User: What surface does this nanobody cover on its target, valine–tRNA ligase from Enterobacteriaceae?

Target sequence, possibly a single domain: MTKIIDGAELLIPMAGLINKDDELARLAKEVAKIEGEISRIENKLSNEGFVARAPEAVIAKEREKLDGYAEAKAKLIEQQAVIAAL

Starting nanobody: QVQLQESGGGLVQPGGSLRLSCAASGSLASINQVGWYRQDPGKGRELVALITKSGSTTYAGSVKGRFTISRDNAKNTVYLEMSSLKPEDTAVYYCNAVRYSDDDSGNVFWGQGTQVTVSS

Modelled complex:
Amino acid sequence: MTKIIDGAELLIPMAGLINKDDELARLAKEVAKIEGEISRIENKLSNEGFVARAPEAVIAKEREKLDGYAEAKAKLIEQQAVIAAL
Amino acid sequence: QVQLQESGGGLVQPGGSLRLSCAASGSLASINQVGWYRQDPGKGRELVALITKSGSTTYAGSVKGRFTISRDNAKNTVYLEMSSLKPEDTAVYYCNAVRYSDDDSGNVFWGQGTQVTVSS
């Protein structure tokens, strides 16, 4: 199973089965959702009152979420580039 | 239905500059993403730059620092400002727009492309 999965043979059948425009639209929608989450966190962290009063651990968790969302967004954009190239 | 028209391509010397335009037939405000891709004969399309509705931008590593994508909603146009052009930037450049809605899939639009040639 895994040996067959990692070859060009697998990519070729998937390319024939995927509606590329549907996948590009789906990925763009996911990017927009993540950008909304990133914006919420950035607004919170730019609030001087919140940063001054919140426990250091709470601020650290917000930064960790931001890093996670930034990574997820980058992966989705990379997937868009792959699909667009097919 | 959105139609995309690229313009601004041409022949330019290495080190030169060009600005590509992608004019949309409808409101850009309804478009969730616009991207520039490029393609050499015999190669697949390569993402060059992408701008989201929020204004966030992403660039291919090979063009970062040299190219800038921007959008002007009042003119329904997305731009690719290209500077310090190299022969490796020679390609057909395509504009791509993505719009998603509640009830559909496949709201993706491509222009016909504009040729950029960087040569002595």

Model: It covers a helical surface formed by two stretches of the target, Asp21 to Glu35 and Lys73 to Ala84. Several alanines, Leu24 and Ile77 offer nonpolar patches among polar and charged side chains. The binder meets them with its three variable loops, CDR1 to CDR3, and part of its framework. Numbering is sequential along each chain and follows no antibody scheme. All structures and binding effects here, however plausible, are predictions rather than measurements.

User: Each round mutates the best design so far, the parent. What does Ser54→Gly + Tyr100→Leu do to the starting binder?

Model: Computed binding goes up, and this becomes the parent. In CDR2, Ser54 hydrogen-bonds to target Glu35, and glycine does so through its backbone. In CDR3, leucine rests on target Ala28 and Lys29 as tyrosine does, so those contacts need no ring. In the framework, Arg45 gains a backbone-to-backbone hydrogen bond with target Ala85, while Trp110 trades contact with target Ala84 for a hydrogen bond to Asp21. Neither mutation can be credited alone.

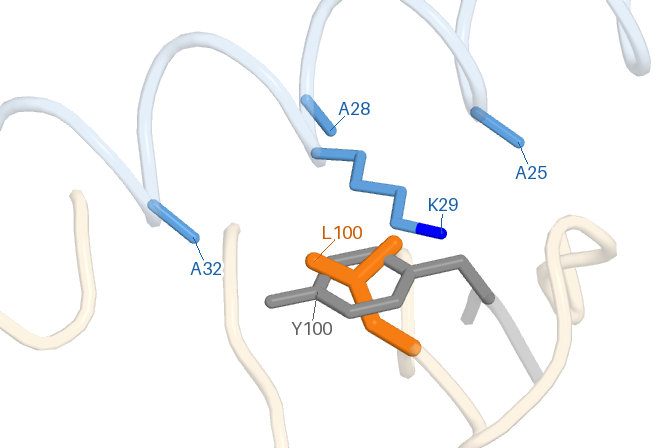
Tyr100→Leu is shown with the old side chain gray, the new one orange, and target Ala25, Ala28, Lys29 and Ala32 blue. Each close-up shows one of several predicted models, with close polar atoms joined by dashes; the text counts only contacts that most of the models share.

User: What about Val98→Ile + Leu100→Phe?

Model: Computed binding goes down, so the parent stays. Both CDR3 positions keep their partners and reach further, Ile98 to target Leu24 and Phe100 to target Ala32. The backbone of binder Ser101 also gains a hydrogen bond to target Lys29. These added contacts do not explain the decline.

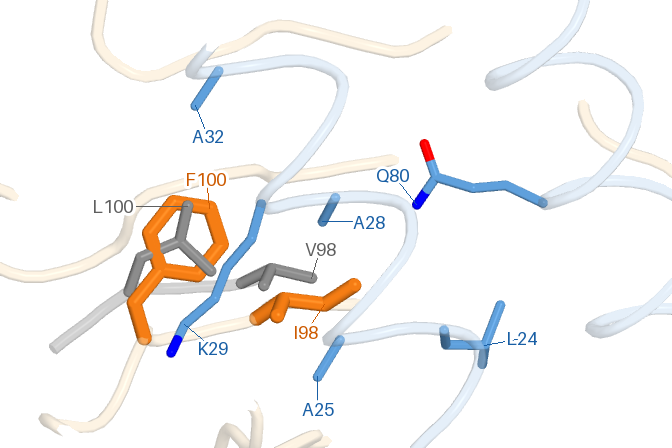
Val98→Ile + Leu100→Phe appears with target Leu24, Ala25, Ala28, Lys29 and Ala32.

User: How does Gln33→Phe + Val108→Ile fare?

Model: This pair sends computed binding down. Gln33 in CDR1 touches target Ala28 and hydrogen-bonds to Gln80. Phenylalanine spreads onto target Leu27 and Val31 too, but cannot make that bond. In CDR3, position 108 moves from target Asp21 and Ala25 to Lys20 and Leu24. The binder shifts, gaining some contacts but losing framework ones with target Ala84 and Ala85. The extra bulk may disturb how it sits.

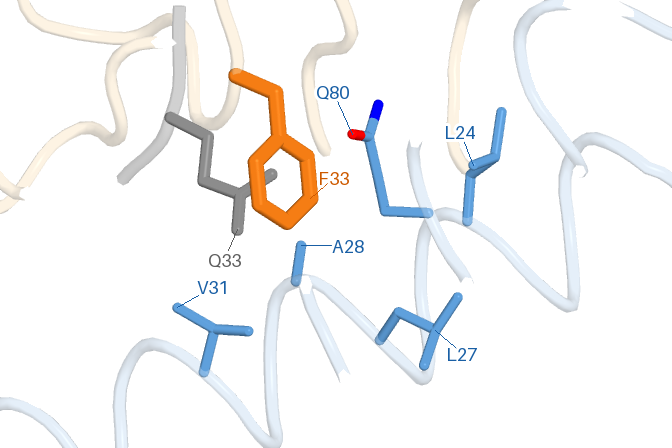
Gln33→Phe is drawn among target Leu24, Leu27, Ala28, Val31 and Gln80.

User: And Thr58→Val + Asp103→Asn?

Model: Computed binding goes down. Valine lies against target Ile77 just as the CDR2 threonine does, and CDR3 position 103 has no lasting target contact in either form. Binder Arg45 loses its backbone bond to target Ala85. Removing a hydroxyl or a charge may act indirectly, but the local contacts do not show how.

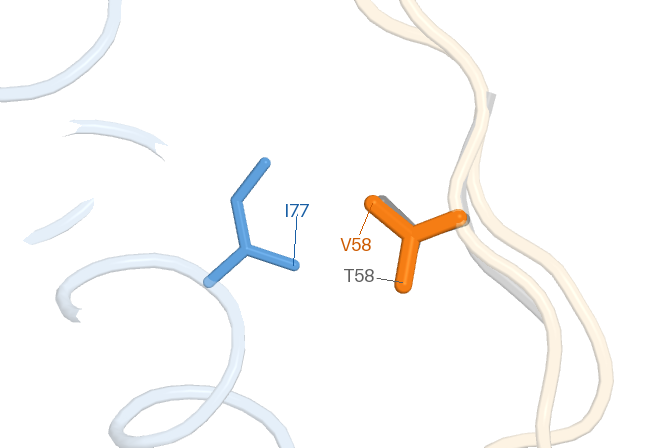
Thr58→Val is shown beside target Ile77.

User: What happens with Gln33→Leu + Thr52→Arg?

Model: Computed binding goes down sharply, and the binder cannot be placed reliably. In the parent, Gln33 hydrogen-bonds to target Gln80, and Thr52 in CDR2 to target Glu35. Leucine cannot supply the first bond, and arginine may be too long despite a charge that complements glutamate. Without a dependable structure, that remains conjecture.

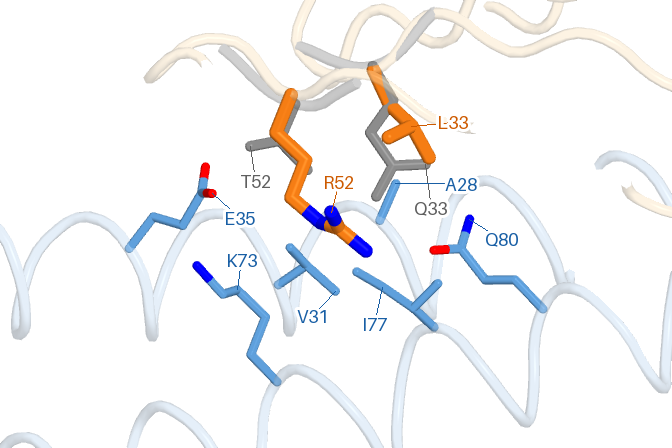
Gln33→Leu + Thr52→Arg is laid onto the parent's pose, near target Ala28, Glu35 and Gln80.

User: What does Val108→Ser do by itself?

Model: It takes computed binding far down, leaving no trustworthy model of the complex. The parent's Val108 sits against target Asp21 and Ala25. Serine is smaller and polar, so it probably gives up useful nonpolar packing at this end of the helix. As the only mutation, it accounts for the loss.

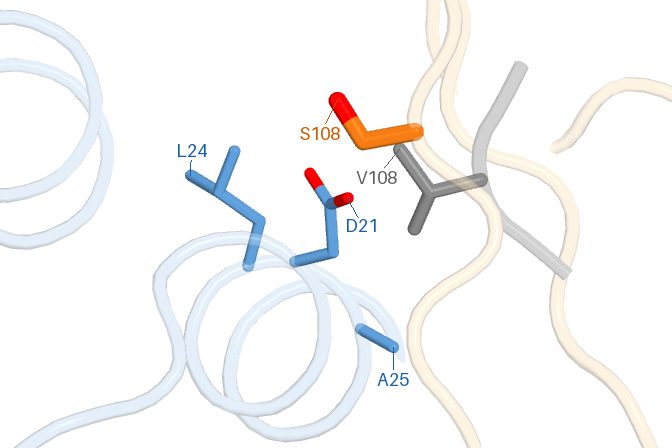
Val108→Ser appears with target Asp21, Leu24 and Ala25.

User: How about Thr52→Tyr + Gly55→Arg?

Model: Computed binding goes down a long way. Tyr52 touches target Glu35 and Gly36 but lacks threonine's hydrogen bond, while Arg55, also in CDR2, finds no stable partner. The binder moves, and its Gln33 leaves target Ala28. The large ring, the loss of a flexible glycine, or both may force the rearrangement.

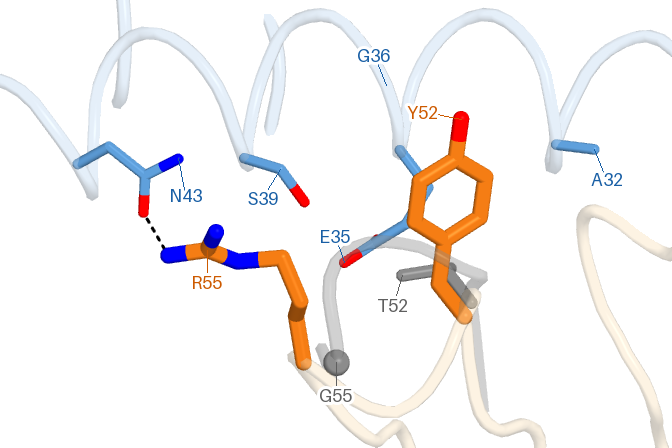
Thr52→Tyr + Gly55→Arg is shown near target Glu35, Gly36 and Ser39, with the parent laid onto the new pose.

User: What comes of Gly54→Lys + Val108→Lys?

Model: Down goes computed binding, by a wide margin. Lys54 touches target Glu35 without glycine's backbone hydrogen bond. Lys108 keeps target Asp21 but loses Ala25, and binder Leu100 comes off target Ala28. Each lysine lies by an acidic residue, yet neither forms a salt bridge, so there seems to be little to offset the losses.

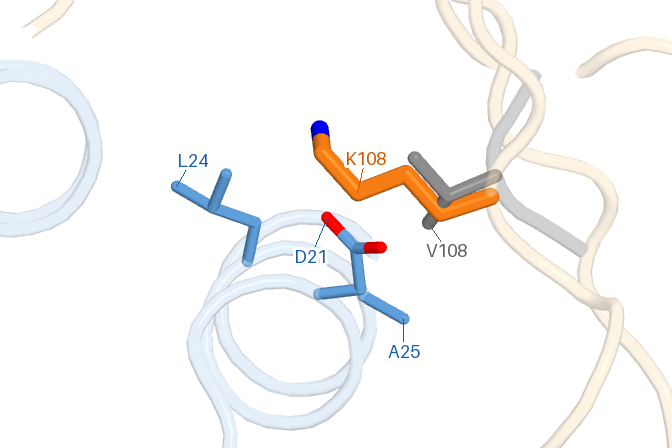
Val108→Lys is drawn beside target Asp21, Leu24 and Ala25.

User: And Thr52→Ile + Gly54→Glu?

Model: Computed binding goes down. Both positions lose their hydrogen bonds to target Glu35: Ile52 leans on target Val31 instead, and Glu54 makes no persistent contact. Placing a negative charge near the target's glutamate is plausibly unfavorable, though this round does not separate the mutations.

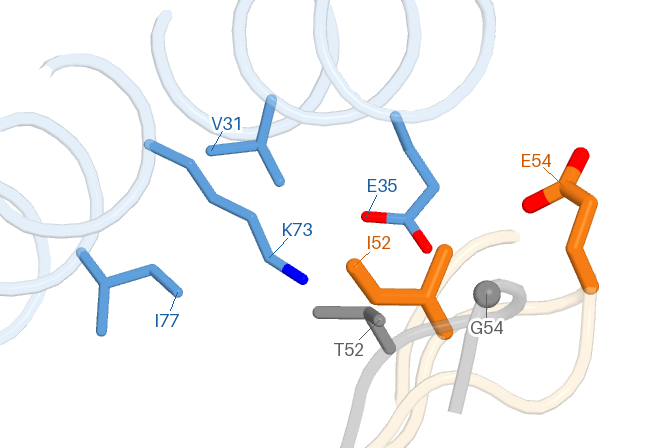
Thr52→Ile + Gly54→Glu appears with target Val31, Glu35, Lys73 and Ile77.

User: What is the result of Lys53→Tyr + Val98→Leu?

Model: Computed binding goes steeply down. Lys53 in CDR2 only grazes target Glu35, and tyrosine holds no contact there. Leu98 keeps target Ala28 but exchanges Ala25 for Leu24. The framework hydrogen bonds from Arg45 to target Ala85 and from Trp110 to target Asp21 both disappear, suggesting that the disturbance spreads beyond the loops.

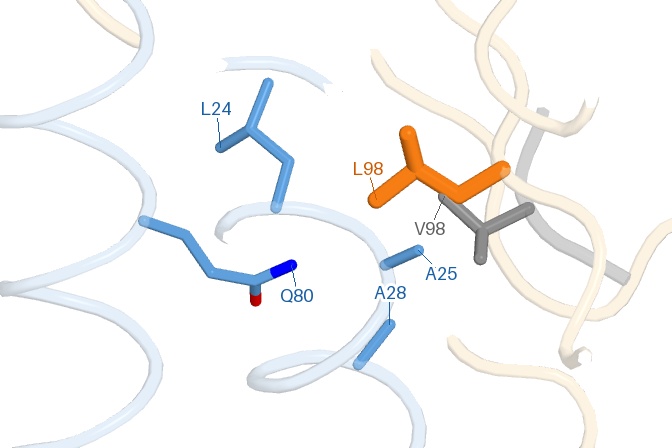
Val98→Leu is shown among target Leu24, Ala25, Ala28 and Gln80.

User: What about Leu50→Val + Leu100→Trp?

Model: Here too computed binding goes far down. Leu50 in CDR2 reaches target Ile77, which the shorter valine does not. Trp100 adds target Ala32 to Ala28 and Lys29. The same two framework hydrogen bonds are lost, and binder Trp110 returns to target Ala84. A gap at one position or excess bulk at the other could be responsible.

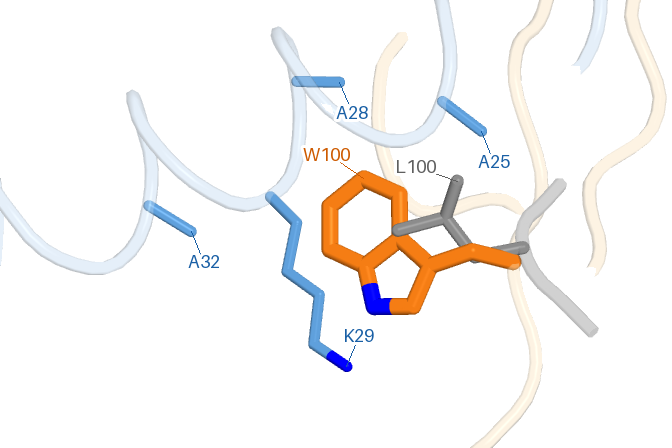
Leu100→Trp is drawn near target Ala28, Lys29 and Ala32, with the parent laid onto the new pose.

User: How does Asn107→Ser do?

Model: Computed binding goes up, and Ser107 is carried forward in the new parent. Neither residue at this CDR3 position keeps in contact with the target, so the contacts offer no explanation. An effect on the loop's shape is one possibility.

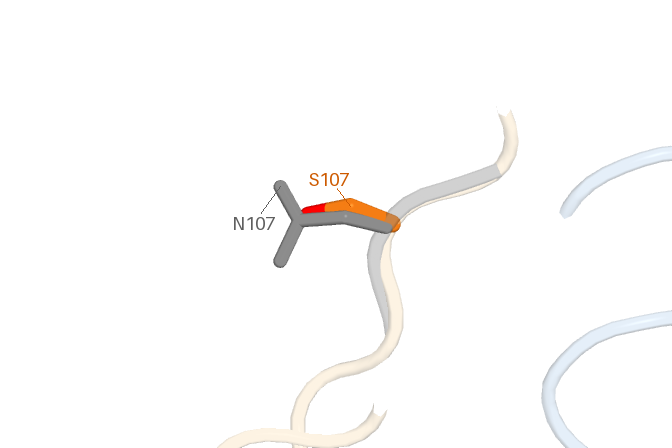
Asn107→Ser is shown with no target residue close enough to draw.

User: And Val34→Leu + Val98→Ile?

Model: With this pair computed binding goes up, and both mutations join the parent. Position 34 in CDR1 has no regular target contact before or after. Ile98 keeps target Ala25 and Ala28 and adds Leu24. Isoleucine extends valine while preserving its branching near the backbone, which may suit this nonpolar patch. However, it also appears in the unfavorable pair with Phe100, and Leu34 could contribute indirectly.

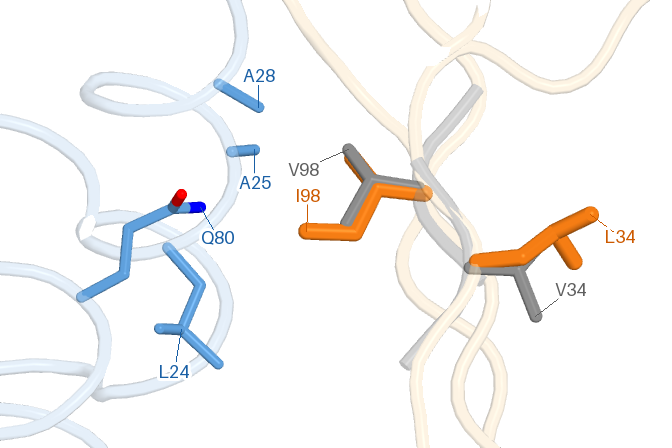
Val34→Leu + Val98→Ile appears with target Leu24, Ala25, Ala28 and Gln80.

User: What does Gln33→Arg + Leu50→Arg give?

Model: Computed binding goes down heavily, and no credible bound arrangement emerges. In the parent, Gln33 meets target Ala28 and Gln80, while Leu50 covers target Ile77. Two long, positive side chains are probably hard to accommodate against this uncharged patch.

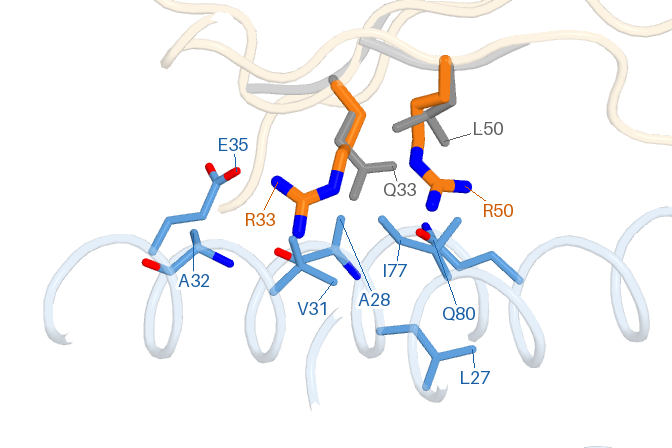
Gln33→Arg + Leu50→Arg is laid onto the parent's pose, near target Ala28, Val31, Ile77 and Gln80.

User: What about Gly106→Tyr?

Model: Computed binding holds about level, so the parent keeps glycine. That CDR3 residue just brushes target Ala25, whereas tyrosine lies against Ala25 and Asp22 and hydrogen-bonds to the latter. The cost of replacing a flexible glycine may cancel the benefit of those contacts.

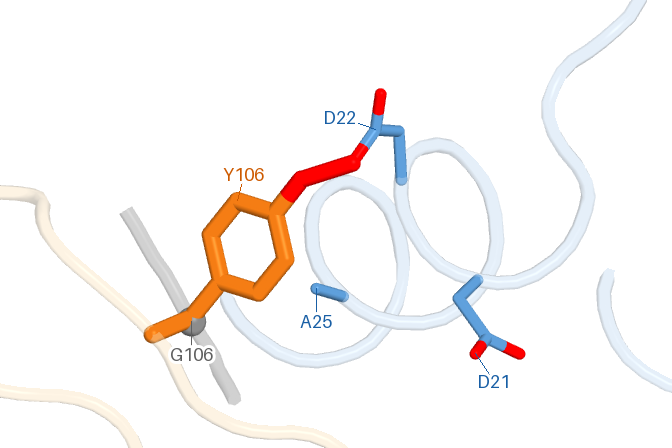
Gly106→Tyr is drawn beside target Asp21, Asp22 and Ala25.

User: How does Ser56→Asp + Gly106→Leu turn out?

Model: Computed binding goes down sharply. In CDR2, serine's hydrogen bond to target Lys73 becomes a salt bridge, and the aspartate touches target Ile77, but it also sits near the like-charged target Glu35. Leu106 meets target Ala25 and Lys29. Despite other new contacts, binder Tyr37 leaves target Ala84, and binder Arg45 loses the parent's backbone bonds to target Ala84 and Ala85. Repulsion and a loosened framework grip may outweigh the gains.

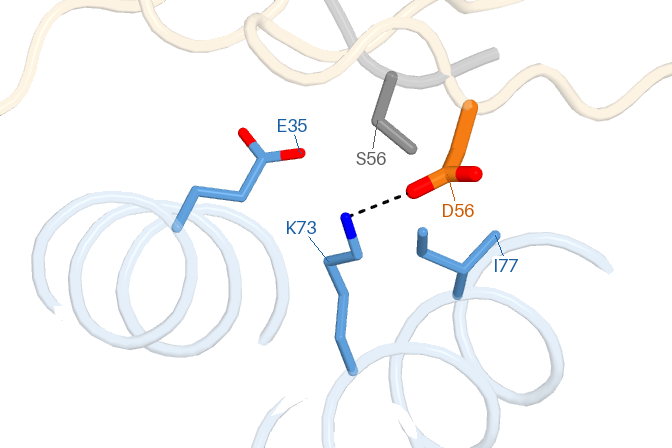
Ser56→Asp is shown with target Glu35, Lys73 and Ile77.

User: What does Leu100→Phe do alone?

Model: Computed binding goes down. The ring adds target Ala32, and the backbones of binder Ser101, Asp102 and Asp104 gain hydrogen bonds to target Lys29, but binder Gly54 loses its bond to target Glu35. Leucine seems the better overall fit, which suggests that phenylalanine also hurts in its earlier pairing with Ile98.

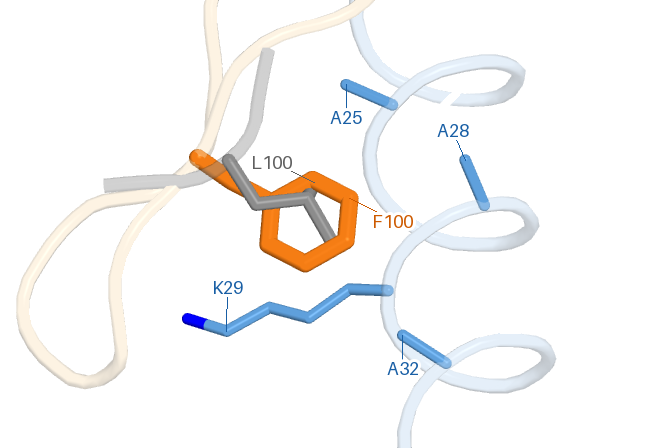
Leu100→Phe appears with target Ala25, Ala28, Lys29 and Ala32.

User: And Thr52→Leu?

Model: Computed binding is essentially unchanged, and the parent stays. Leucine rests on target Val31 and Glu35, while the hydrogen bonds to Glu35 from binder positions 52 and 54 vanish. Nonpolar packing apparently can make up for them.

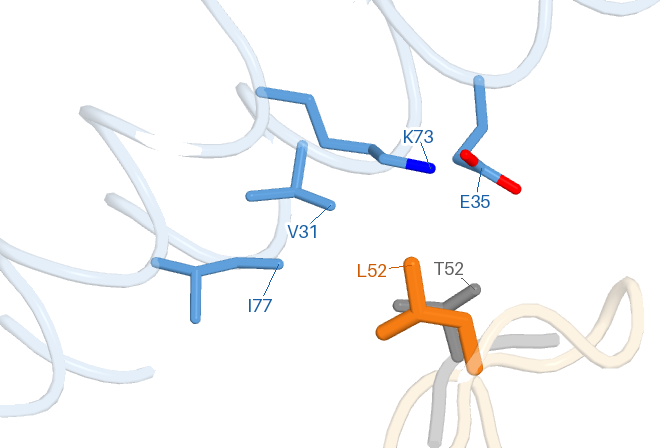
Thr52→Leu is drawn among target Val31, Glu35, Lys73 and Ile77.

User: What happens with Thr58→Tyr?

Model: Computed binding stays about where it is, and the mutation is not kept. Tyrosine contacts target Ile77 as threonine does, and binder Ser56 gains a hydrogen bond to target Glu35. There seems to be room for a ring, but no clear benefit from it.

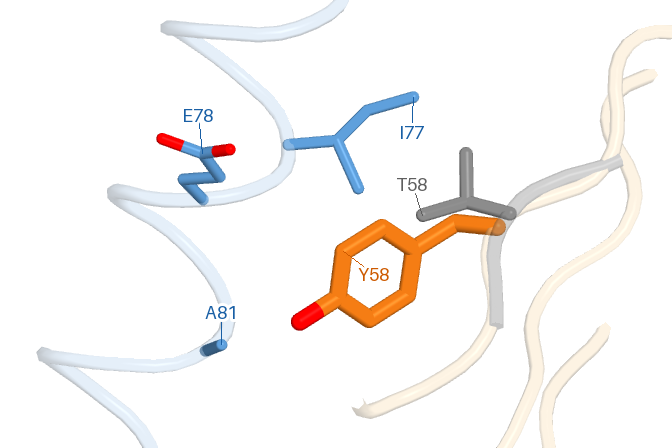
Thr58→Tyr is shown beside target Ile77, Glu78 and Ala81.

User: Which design is best overall?

Model: It is the one carrying Val34→Leu + Ser54→Gly + Val98→Ile + Tyr100→Leu + Asn107→Ser. Its computed binding is far above that of the start, and its interface is predicted with confidence.

Final sequence: QVQLQESGGGLVQPGGSLRLSCAASGSLASINQLGWYRQDPGKGRELVALITKGGSTTYAGSVKGRFTISRDNAKNTVYLEMSSLKPEDTAVYYCNAIRLSDDDSGSVFWGQGTQVTVSS

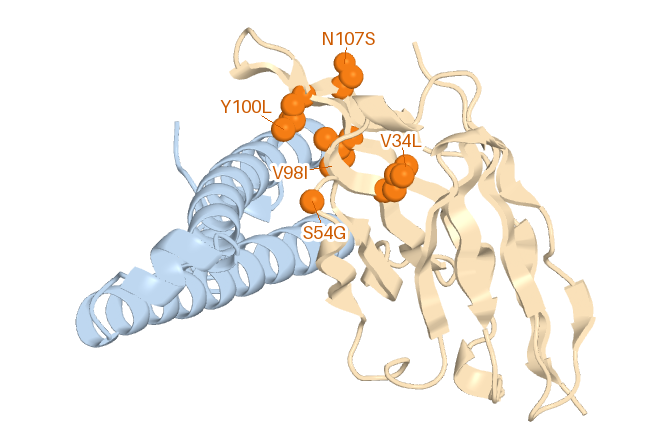
The whole final complex shows the target pale blue and the binder pale orange, with side chains that differ from the start as orange spheres.

User: What does this target want from a binder?

Model: The predictions favor medium-sized aliphatic side chains in CDR3: Ile98 over target Leu24, Ala25 and Ala28, Leu100 over target Ala28 and Lys29, and Val108 against target Asp21. Binder Asp104 adds a salt bridge to target Lys29. The favored design also has Leu34 and Ser107, so residues without steady target contacts deserve attention.

In the other loops, the predictions favor keeping Gln33 bonded to target Gln80, Leu50 on target Ile77, and small, neutral Gly54 and Ser56 bonded to target Glu35 and Lys73 respectively. Binder position 52 accepts threonine or leucine, and position 58 threonine or tyrosine. The framework completes the interface, with Tyr37 and Leu47 on target Ala84 and Ala81, the Arg45 backbone bonded to target Ala84 and Ala85, and Trp110 bonded to target Asp21.

The clearest things to avoid are serine at binder position 108 and phenylalanine at 100. New charges at the interface and replacements of Gln33 also look unfavorable, though they occur only in paired mutations. Extra contacts alone do not reliably raise computed binding, and the predictions favor modest changes that keep loops and framework seated together.